# Fitting a minibinder to a mycobacterial strand and helix surface

A protein surface built from strands and helices poses a double chemical problem. Exposed backbone needs hydrogen-bond partners in the proper geometry, while the side chains around it, some oily and some charged, need neighbours of matching shape and polarity. Here that surface belonged to a Stage V sporulation protein K-related protein from Mycobacterium, and its partner was a 65-residue minibinder. All structures and binding outcomes were computed, and none was measured.

The target sequence: METHRFDFCFIGAGYEDQVDEFLTVNPGLAGRFNRKLRFESYSPVEIVEIGHRYATPRASQLDDAAREVFLDAVTTIRNYTTPSGQHGIDAMQNGRFARNVIERAEGFRDTRVVAQKRAGQPVSVQDLQIITATDIDAAIRSVCSDNRDMAAIVW

The starting binder: SKFEKVEKKLIKEAKKVIRELAEKGLVNPSKMKIYVGSAKKGELSPPENIIDPIEVKIFLSPEVN

Computed backbone of the complex, before any changes:
Amino acid sequence: METHRFDFCFIGAGYEDQVDEFLTVNPGLAGRFNRKLRFESYSPVEIVEIGHRYATPRASQLDDAAREVFLDAVTTIRNYTTPSGQHGIDAMQNGRFARNVIERAEGFRDTRVVAQKRAGQPVSVQDLQIITATDIDAAIRSVCSDNRDMAAIVW
Amino acid sequence: SKFEKVEKKLIKEAKKVIRELAEKGLVNPSKMKIYVGSAKKGELSPPENIIDPIEVKIFLSPEVN
């Protein structure tokens, strides 16, 4: 007689409808899953941190004001409900949103730095790396405008 | 118990893997669940992704982005 309660632990993770279909064709496993855990969505702080981690190897850095603008915007997006009933951050795909914002903000920074140079202002290495609050705000608005489901958001 | 400690560790690692995939934009975690199960040796022939009680693989369903 076995004295052990269990010899194997099974972990499955995926979209509920797809996992349920997988279990339909694997009935030996279906009876062995005794717990289902909802994966918690990223918090606004976590989304901003994803953006920071994406920016660092690209030689881009958010200043403190840019971080605050980003955090406030993600909070607003998370609280927004799309016409289809999704939370805004889910419609923008969480970590993908963070990456898209950083890439777009780099474009706005580059345009701003070029304008500085044309105006005869000195351009430092830090100027080439810093993403400002203005860059982030423009980027967030631009990324959200690409998604029709976000059209009614109030900033 | 040792089994409960292994279970908690695996849930933590599954969450970490899902967060890494979500960071890369490959999955949307708000629509995902973690399924946890257990069996005794001999009760079930584990799939190729399940080996022994100390080593457990994480099943990640394909997702179309």
């Amino acid at each position: 007689m076995e004295t052990h309660r269990f010899d194997f632990c099974f972990i499955g993770a995926g979209y509920e409808d797809q996992v349920d279909e997988f279990l339909t064709v694997n009935p030996g496993l279906a009876g062995r899953f005794n717990r289902k855990l909802r994966f918690e969505s990223y918090s606004p702080v976590e989304i901003v941190e994803i953006g920071h981690r994406y920016a660092t190897p690209r030689a881009s850095q958010l200043d403190d004001a840019a971080r605050e603008v980003f955090l406030d915007a993600v909070t607003t997006i998370r609280n927004y409900t799309t016409p289809s009933g999704q939370h805004g951050i889910d419609a923008m795909q969480n970590g993908r949103f963070a990456r898209n914002v950083i890439e777009r903000a780099e474009g706005f920074r580059d345009t701003r730095v070029v304008a500085q140079k044309r105006a005869g202002q000195p351009v430092s290495v830090q100027d080439l790396q810093i993403i400002t609050a203005t860059d982030i705000d423009a980027a967030i608005r631009s990324v959200c405008s690409d998604n029709r489901d976000m059209a009614a958001i109030v900033w | 118990s040792k089994f409960e400690k292994v279970e908690k560790k695996l849930i933590k690692e599954a969450k970490k893997v899902i967060r890494e995939l979500a960071e890369k934009g490959l999955v949307n975690p708000s629509k995902m669940k973690i399924y946890v199960g257990s069996a005794k040796k001999g009760e079930l022939s584990p799939p190729e992704n399940i080996i022994d009680p100390i080593e457990v693989k994480i099943f990640l369903s394909p997702e179309v982005n």

Replacements were always made in the binder, and residues are the binder's unless assigned to the target.

## Trial 1

Binding with Glu7Lys, in the helix, and Ile50Met, in the second strand, was predicted to worsen. Neither this variant nor the starting design could be placed reliably on the target, so contacts offered no explanation. The start remained the running best.

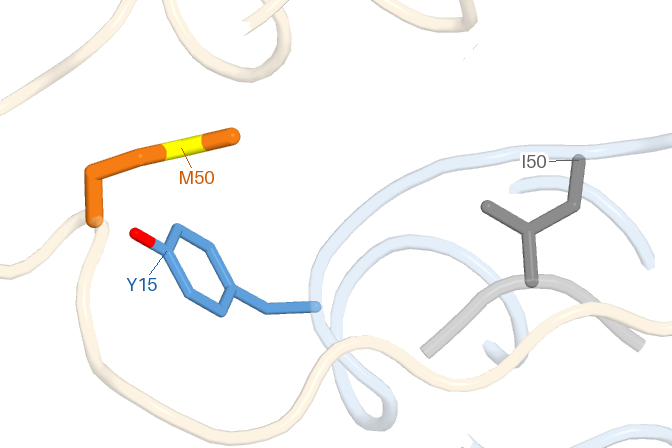
Ile50Met near target Tyr15, with the old binder overlaid on the new pose, the old side chain gray, the new one orange and the target blue. The close-ups each come from a single predicted structure, whose polar contacts are dashed; only those that persist from model to model count as bonds in the text.

## Trial 2

With Ala22Asp and Leu44Tyr, the complex was expected to be more stable, and a credible pose emerged. On the helix, Asp22 hydrogen-bonded to target Tyr42 and the backbone of target Gly95, which alanine's methyl group cannot do, while its own backbone bonded to target Arg99. In a loop, Tyr44 hydrogen-bonded to target Asn26 and lay against target Gly28 and Leu29. Both replacements were carried forward.

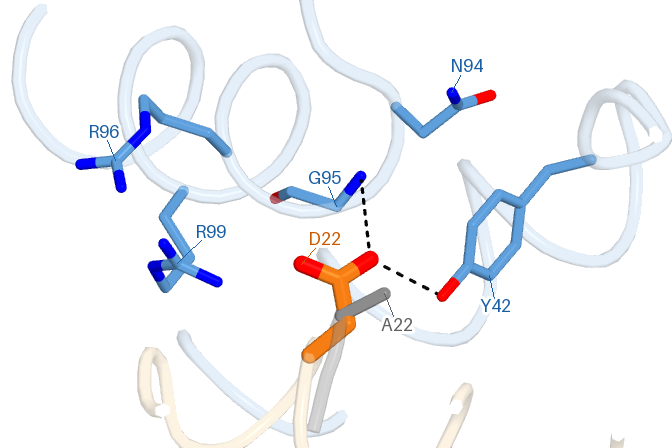
Ala22Asp among target Tyr42, Gly95 and Arg99.

## Trial 3

The computed consequence of Ala14Tyr and Ala39Val was weakened binding. Helix position 14 went from grazing target Ile11 to covering target Ile11, Gly12 and Ala13. In the first strand, Val39 kept its backbone bonds and added packing against target Phe8, Phe10 and Arg32. However, Leu10, Arg19 and Tyr35 each lost a contact, suggesting that the added bulk disturbed the fit elsewhere. Both alanines stayed.

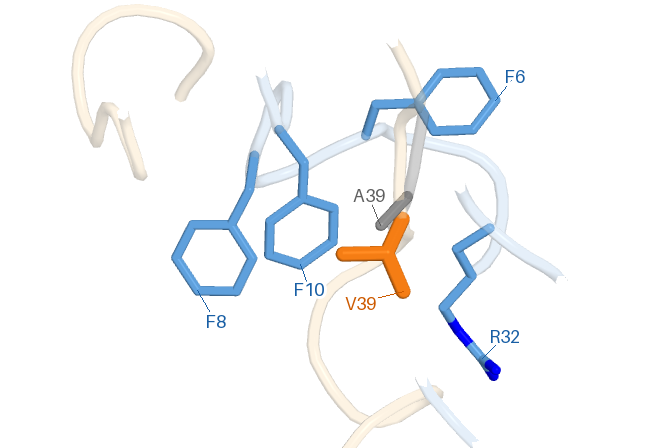
Ala39Val beside target Phe8, Phe10 and Arg32.

## Trial 4

For Arg19Tyr and Glu55Lys, the prediction in short was better binding. On the helix, Tyr19 kept arginine's packing against target Phe39 and Tyr42, and traded a salt bridge with target Glu46 for a hydrogen bond to the backbone of target Glu40. In a loop, Lys55 reached target Gln18, where glutamate had found no lasting partner. Either could have supplied the gain, and both entered the running best.

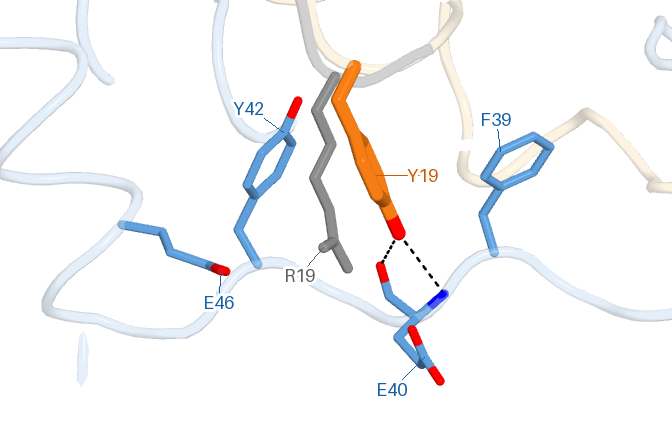
Arg19Tyr with target Phe39, Glu40, Tyr42 and Glu46.

## Trial 5

The Gly37Ser and Ser61Gln variant was modelled as binding far less tightly than the running best. Both positions lay in strands paired with the target. Ser37 kept the backbone bond to target Phe10, but introduced a side chain against target Phe10 and Phe33, possibly crowding them. Gln61 lost the hydrogen bonds that serine had made to the backbone of target Cys9. Disturbed strand pairing was a plausible cause.

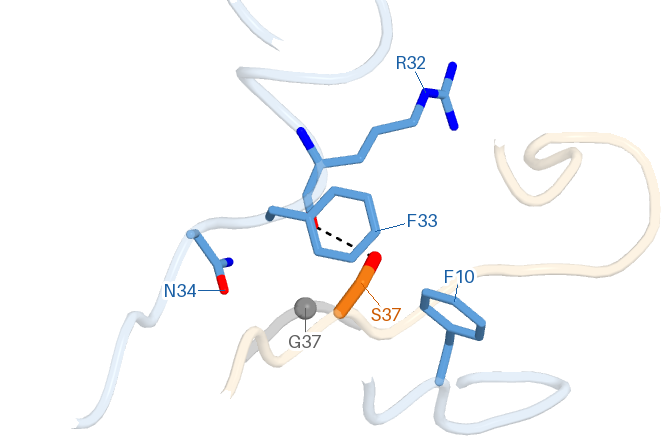
Gly37Ser beside target Phe10, Arg32 and Phe33.

## Trial 6

All told, the Tyr19Arg, Tyr35Ile and Val56Pro variant was predicted to bind more weakly. Arg19 recovered its salt bridge to target Glu46, and Ile35 preserved the strand contacts while also reaching target Leu23. In the third strand, Pro56 gave up valine's packing against target Gln18, Val19 and Phe22. Proline generally suits strands poorly, although its share of the loss was not isolated.

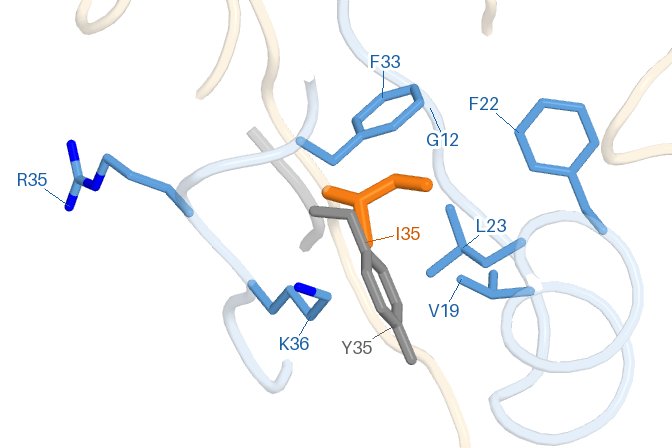
Tyr35Ile among target Val19, Leu23, Phe33 and Lys36.

## Trial 7

Predicted binding with Ile11Thr and Pro29Asp worsened sharply, and no dependable pose remained. The binder's helical Ile11 had rested against the target's Ile11 and Leu37, and loop residue Pro29 against target Phe39. Both replacements put polar groups at nonpolar contacts, where shedding water would probably be costly.

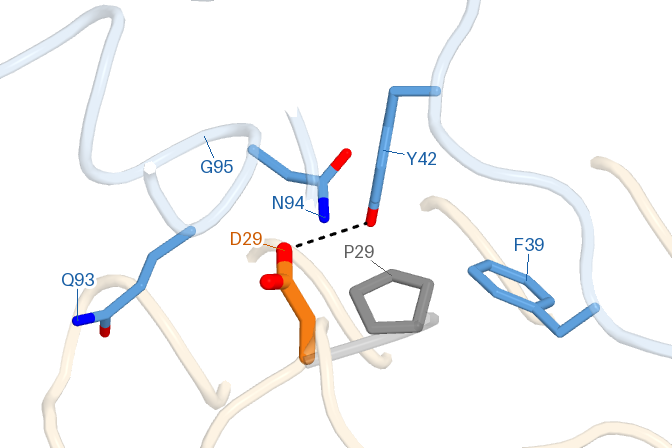
Pro29Asp near target Phe39, Tyr42 and Asn94.

## Trial 8

Once the binder acquired Ile34Phe and Tyr44Ile, the modelled complex was less stable. In the first strand, Phe34 retained contact with target Leu37 and Phe39 and added target Ala13, while Ile44 touched target Phe10 and Leu29 as tyrosine had. Yet Pro29 and Met32 both lost target Phe39, so the larger ring at 34 may have displaced its neighbours.

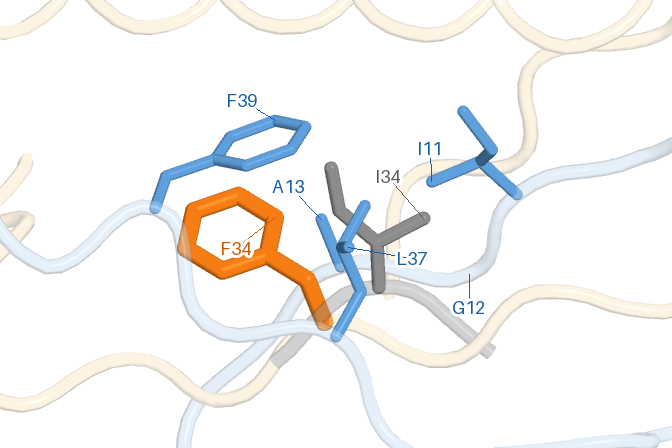
Ile34Phe with target Ala13, Leu37 and Phe39.

## Trial 9

Tyr35Thr alone resulted in weaker predicted binding. Threonine kept the backbone bond to target Gly12 and the packing against target Val19 and Phe33, and gained a hydrogen bond to the backbone of target Arg35. It no longer reached target Lys36, however, and Lys33 now sat close to that like charge. The long aromatic side chain apparently filled this site better.

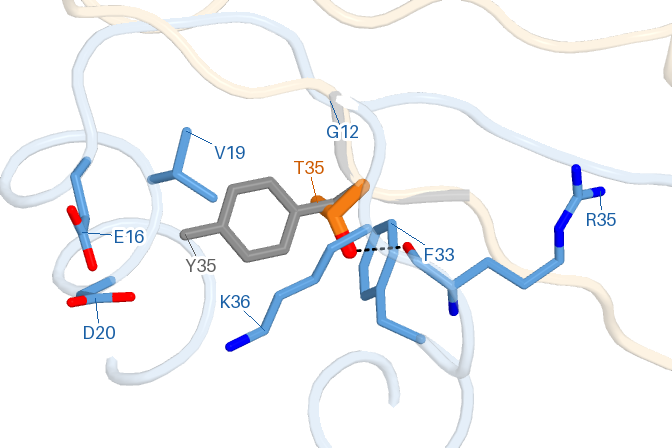
Tyr35Thr among target Gly12, Val19, Phe33 and Lys36.

## Trial 10

The short forecast for Asn28Leu, Tyr35Arg and Val56Ile was much worse binding. Loop residue Asn28 had bonded through its backbone to target Tyr15, and Tyr35 and Val56 had both leaned on target Val19. Arginine's charge may have been unwelcome on that hydrophobic patch, but the variant had no trustworthy placement from which to judge.

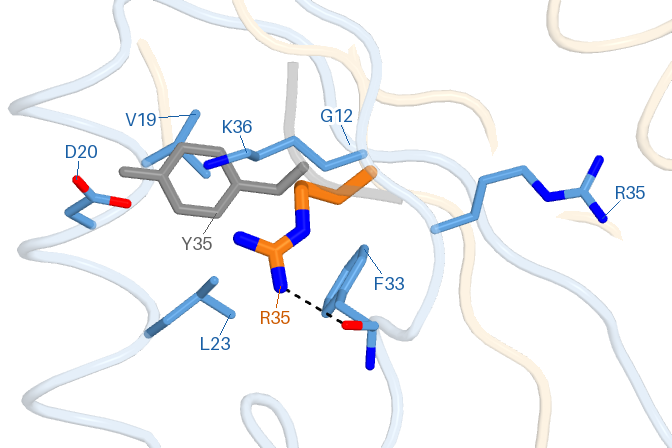
Tyr35Arg near target Val19, Phe33 and Lys36.

## Trial 11

The Pro47Ile variant was computed to bind about as tightly as the running best. This loop position exchanged target Phe22 and Leu29 for target Phe10 and Arg32, while Tyr44 lost its contact with target Phe10. One arrangement of packing seemed to substitute for another, and proline stayed.

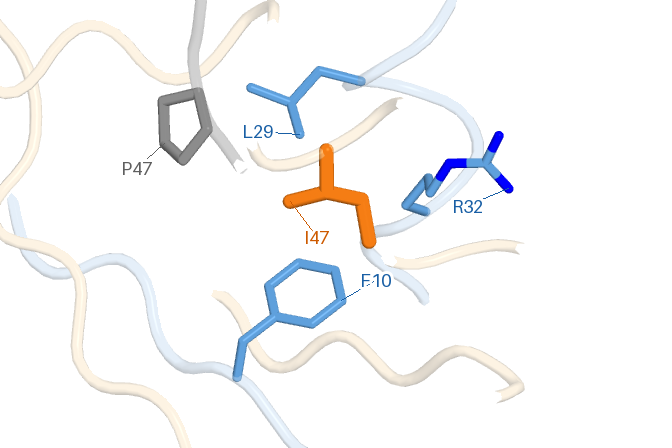
Pro47Ile with target Phe10, Leu29 and Arg32, the old binder overlaid on the new pose.

## Trial 12

Overall, the Glu43Asp variant was predicted to bind much as before. Glutamate had held target Arg32 through a salt bridge and a backbone hydrogen bond, whereas the shorter aspartate hardly reached it. That loop interaction probably contributed little, or was offset by new packing elsewhere. Glu43 was retained.

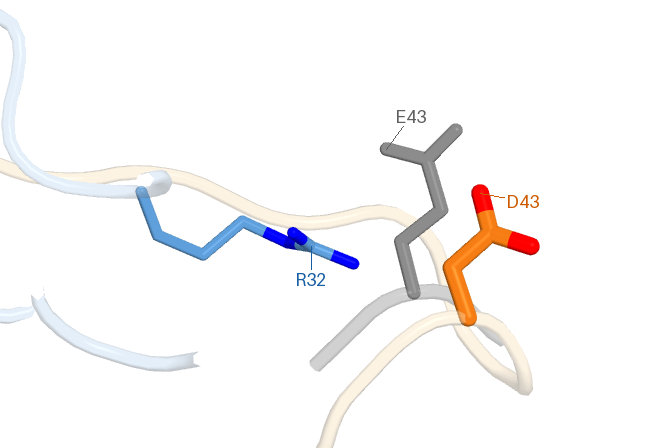
Glu43Asp beside target Arg32.

## Trial 13

Modelled binding with Tyr44Leu roughly held. Leucine kept the contact with target Phe10 and lost that with target Leu29. Because this undid half of trial 2 at no clear cost, Asp22 was the likelier source of that earlier gain, though the binder had changed in between. Tyr44 remained.

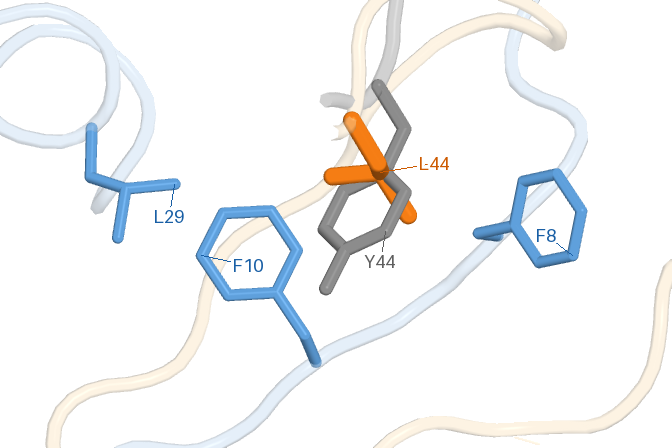
Tyr44Leu near target Phe8, Phe10 and Leu29.

## Trial 14

Given Glu23Ile, the complex was expected to be more stable. Glutamate had touched target Ile50 while pairing with target Arg53. Isoleucine packed against both, and Glu20, a helical turn away, took over the salt bridge. Tyr19 also moved onto target Ile50 and bonded to the backbone of target Glu46. A nonpolar side chain apparently suited this spot better, with the charge supplied nearby. Ile23 was carried forward.

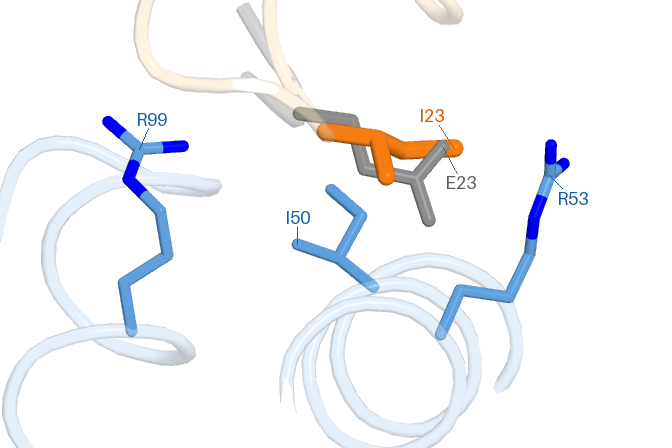
Glu23Ile with target Ile50, Arg53 and Arg99.

## Trial 15

The predicted effect of Ser30Ala and Lys33Asp was weakened binding. Loop position 30 had little contact in either form. In the first strand, Lys33 had formed a salt bridge with target Glu16. Asp33 paired instead with target Lys36 and Arg38, but lay close to that same glutamate. The repulsion, along with packing lost by Ile18 and Met32, may have outweighed the new pairs.

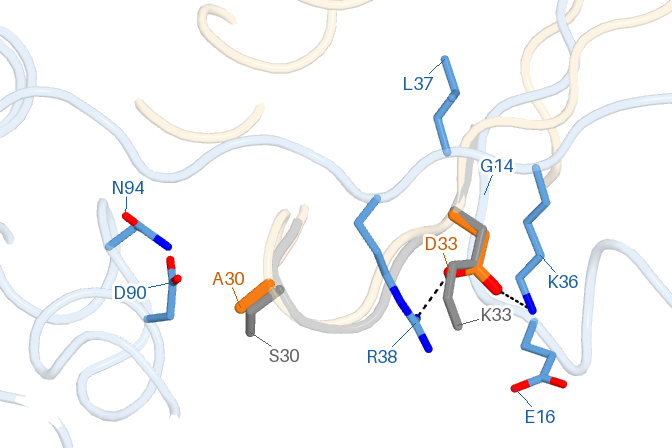
Lys33Asp and Ser30Ala with target Glu16, Lys36, Arg38 and Asp90.

## Trial 16

For Pro29Ile, Lys31Gln and Pro62Glu, the computed verdict was better binding. Ile29 extended proline's contact with target Phe39 to target Tyr42 and Asn94, while Gln31 lay against target Tyr15 as lysine had. In the third strand, Glu62 made a backbone hydrogen bond with target Cys9, where proline, which lacks an amide hydrogen, had made none. Fuller packing and longer strand pairing could both have helped. All three replacements were kept.

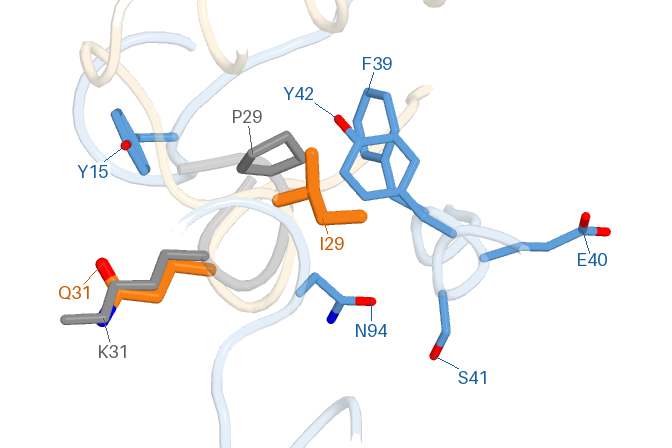
Pro29Ile and Lys31Gln with target Tyr15, Phe39, Tyr42 and Asn94.

## Trial 17

The Gly37Asn, Tyr44Ser and Lys55Tyr variant was predicted to bind far less tightly than the running best. Asn37 pressed against target Arg32 and Phe33, and the pose shifted. Ser44 lost tyrosine's contacts with target Gly28, Leu29 and Arg32, and Tyr55 lost target Gln18. As in trial 5, a side chain at 37 accompanied a large loss, suggesting limited room there, though neither trial tested it alone.

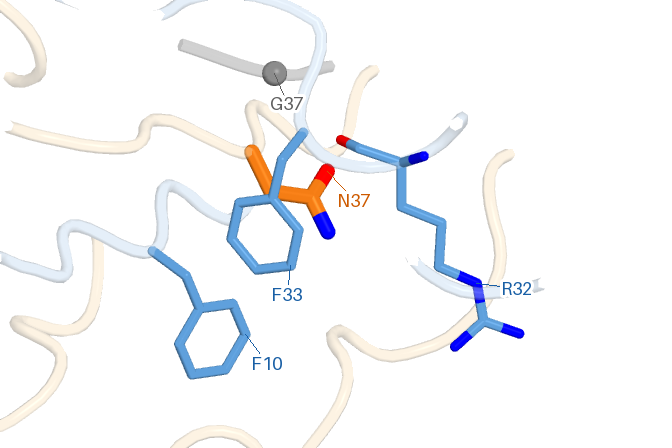
Gly37Asn beside target Phe10, Arg32 and Phe33.

## Trial 18

Taken together, Glu20Asn, Ile23Pro and Glu62Arg gave weaker computed binding. Neutral Asn20 lost the salt bridge to target Arg53. Pro23 surrendered the packing against target Ile50 and Arg53, and may have strained the helix. Arg62 kept the backbone bond to target Cys9 despite the reversed charge, so the helix replacements were the likelier cause.

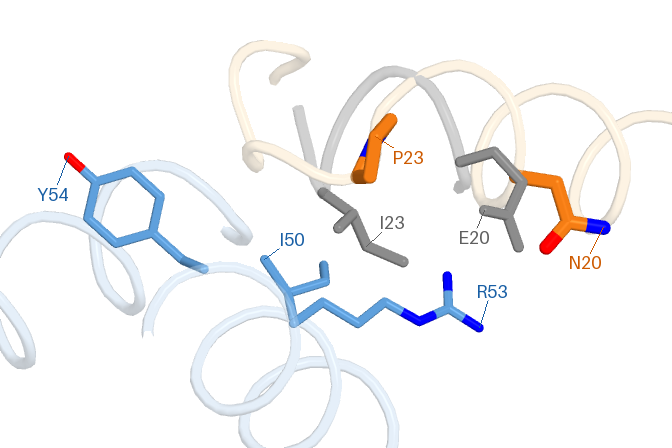
Ile23Pro and Glu20Asn near target Ile50, Arg53 and Tyr54.

## Trial 19

Binding with Lys33Leu and Lys41Leu was predicted to worsen greatly. Leu33 kept its backbone bond to target Gly14 but exchanged target Lys36 for target Glu16, and loop residue Leu41 kept lysine's contacts with target Asp7 and Phe8. Removing positive charges near acidic residues may have hurt, and Tyr19 lost target Glu46 and Ile50, but the local contacts did not explain so large a drop.

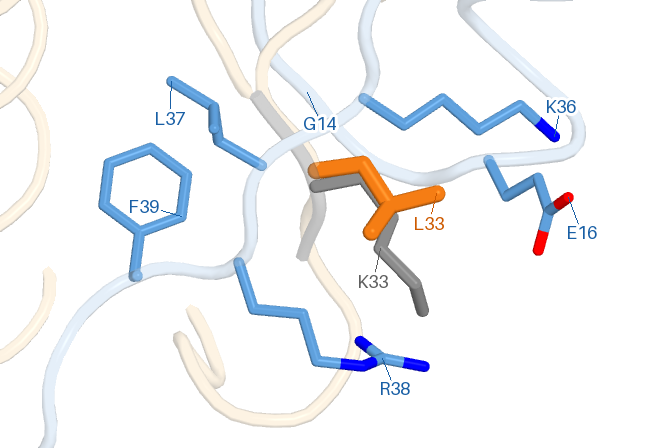
Lys33Leu with target Gly14, Glu16, Lys36 and Arg38.

## The final design and what the target wanted

The best design came from trial 16, with a confidently modelled interface and far better predicted binding than the start. It carried Arg19Tyr, Ala22Asp, Glu23Ile, Pro29Ile, Lys31Gln, Leu44Tyr, Glu55Lys and Pro62Glu.

Its sequence: SKFEKVEKKLIKEAKKVIYELDIKGLVNISQMKIYVGSAKKGEYSPPENIIDPIKVKIFLSEEVN

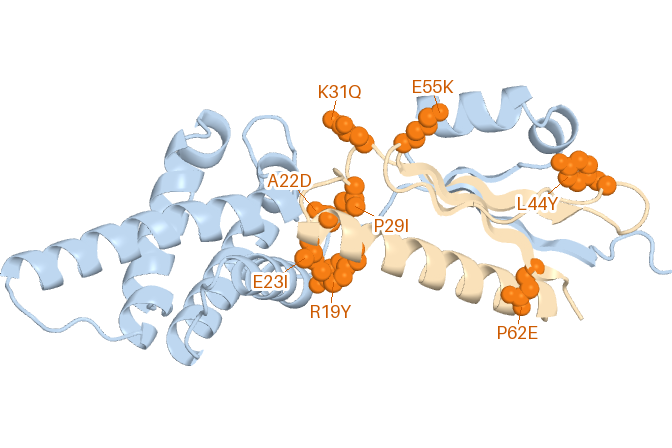
The final complex, with the target pale blue, the binder pale orange and side chains that differ from the start as orange spheres.

The predictions favored a binder that paired its backbone with the target's strands through positions 33 to 39, and again through 58, 60 and 62. Along the first strand they preferred lysine at 33, isoleucine at 34, tyrosine at 35 and minimal side chains at 37 and 39, although only the tyrosine was tested alone.

Around that pairing, they favored hydrophobic residues at 11 and 29, facing target Ile11 and Phe39 respectively. On the helix, the preferred combination was tyrosine at 19, aspartate at 22 for target Tyr42 and Arg99, and isoleucine at 23 for target Ile50, with glutamate at 20 meeting target Arg53. Loop positions 43, 44 and 47 tolerated single replacements of similar polarity.

The changes to avoid, inferred mostly from combined replacements, were extra bulk at 14, 34, 37, 39 or 61, proline at 23 or within the third strand, polar groups on hydrophobic contacts, and removal of the lysines at 33 and 41.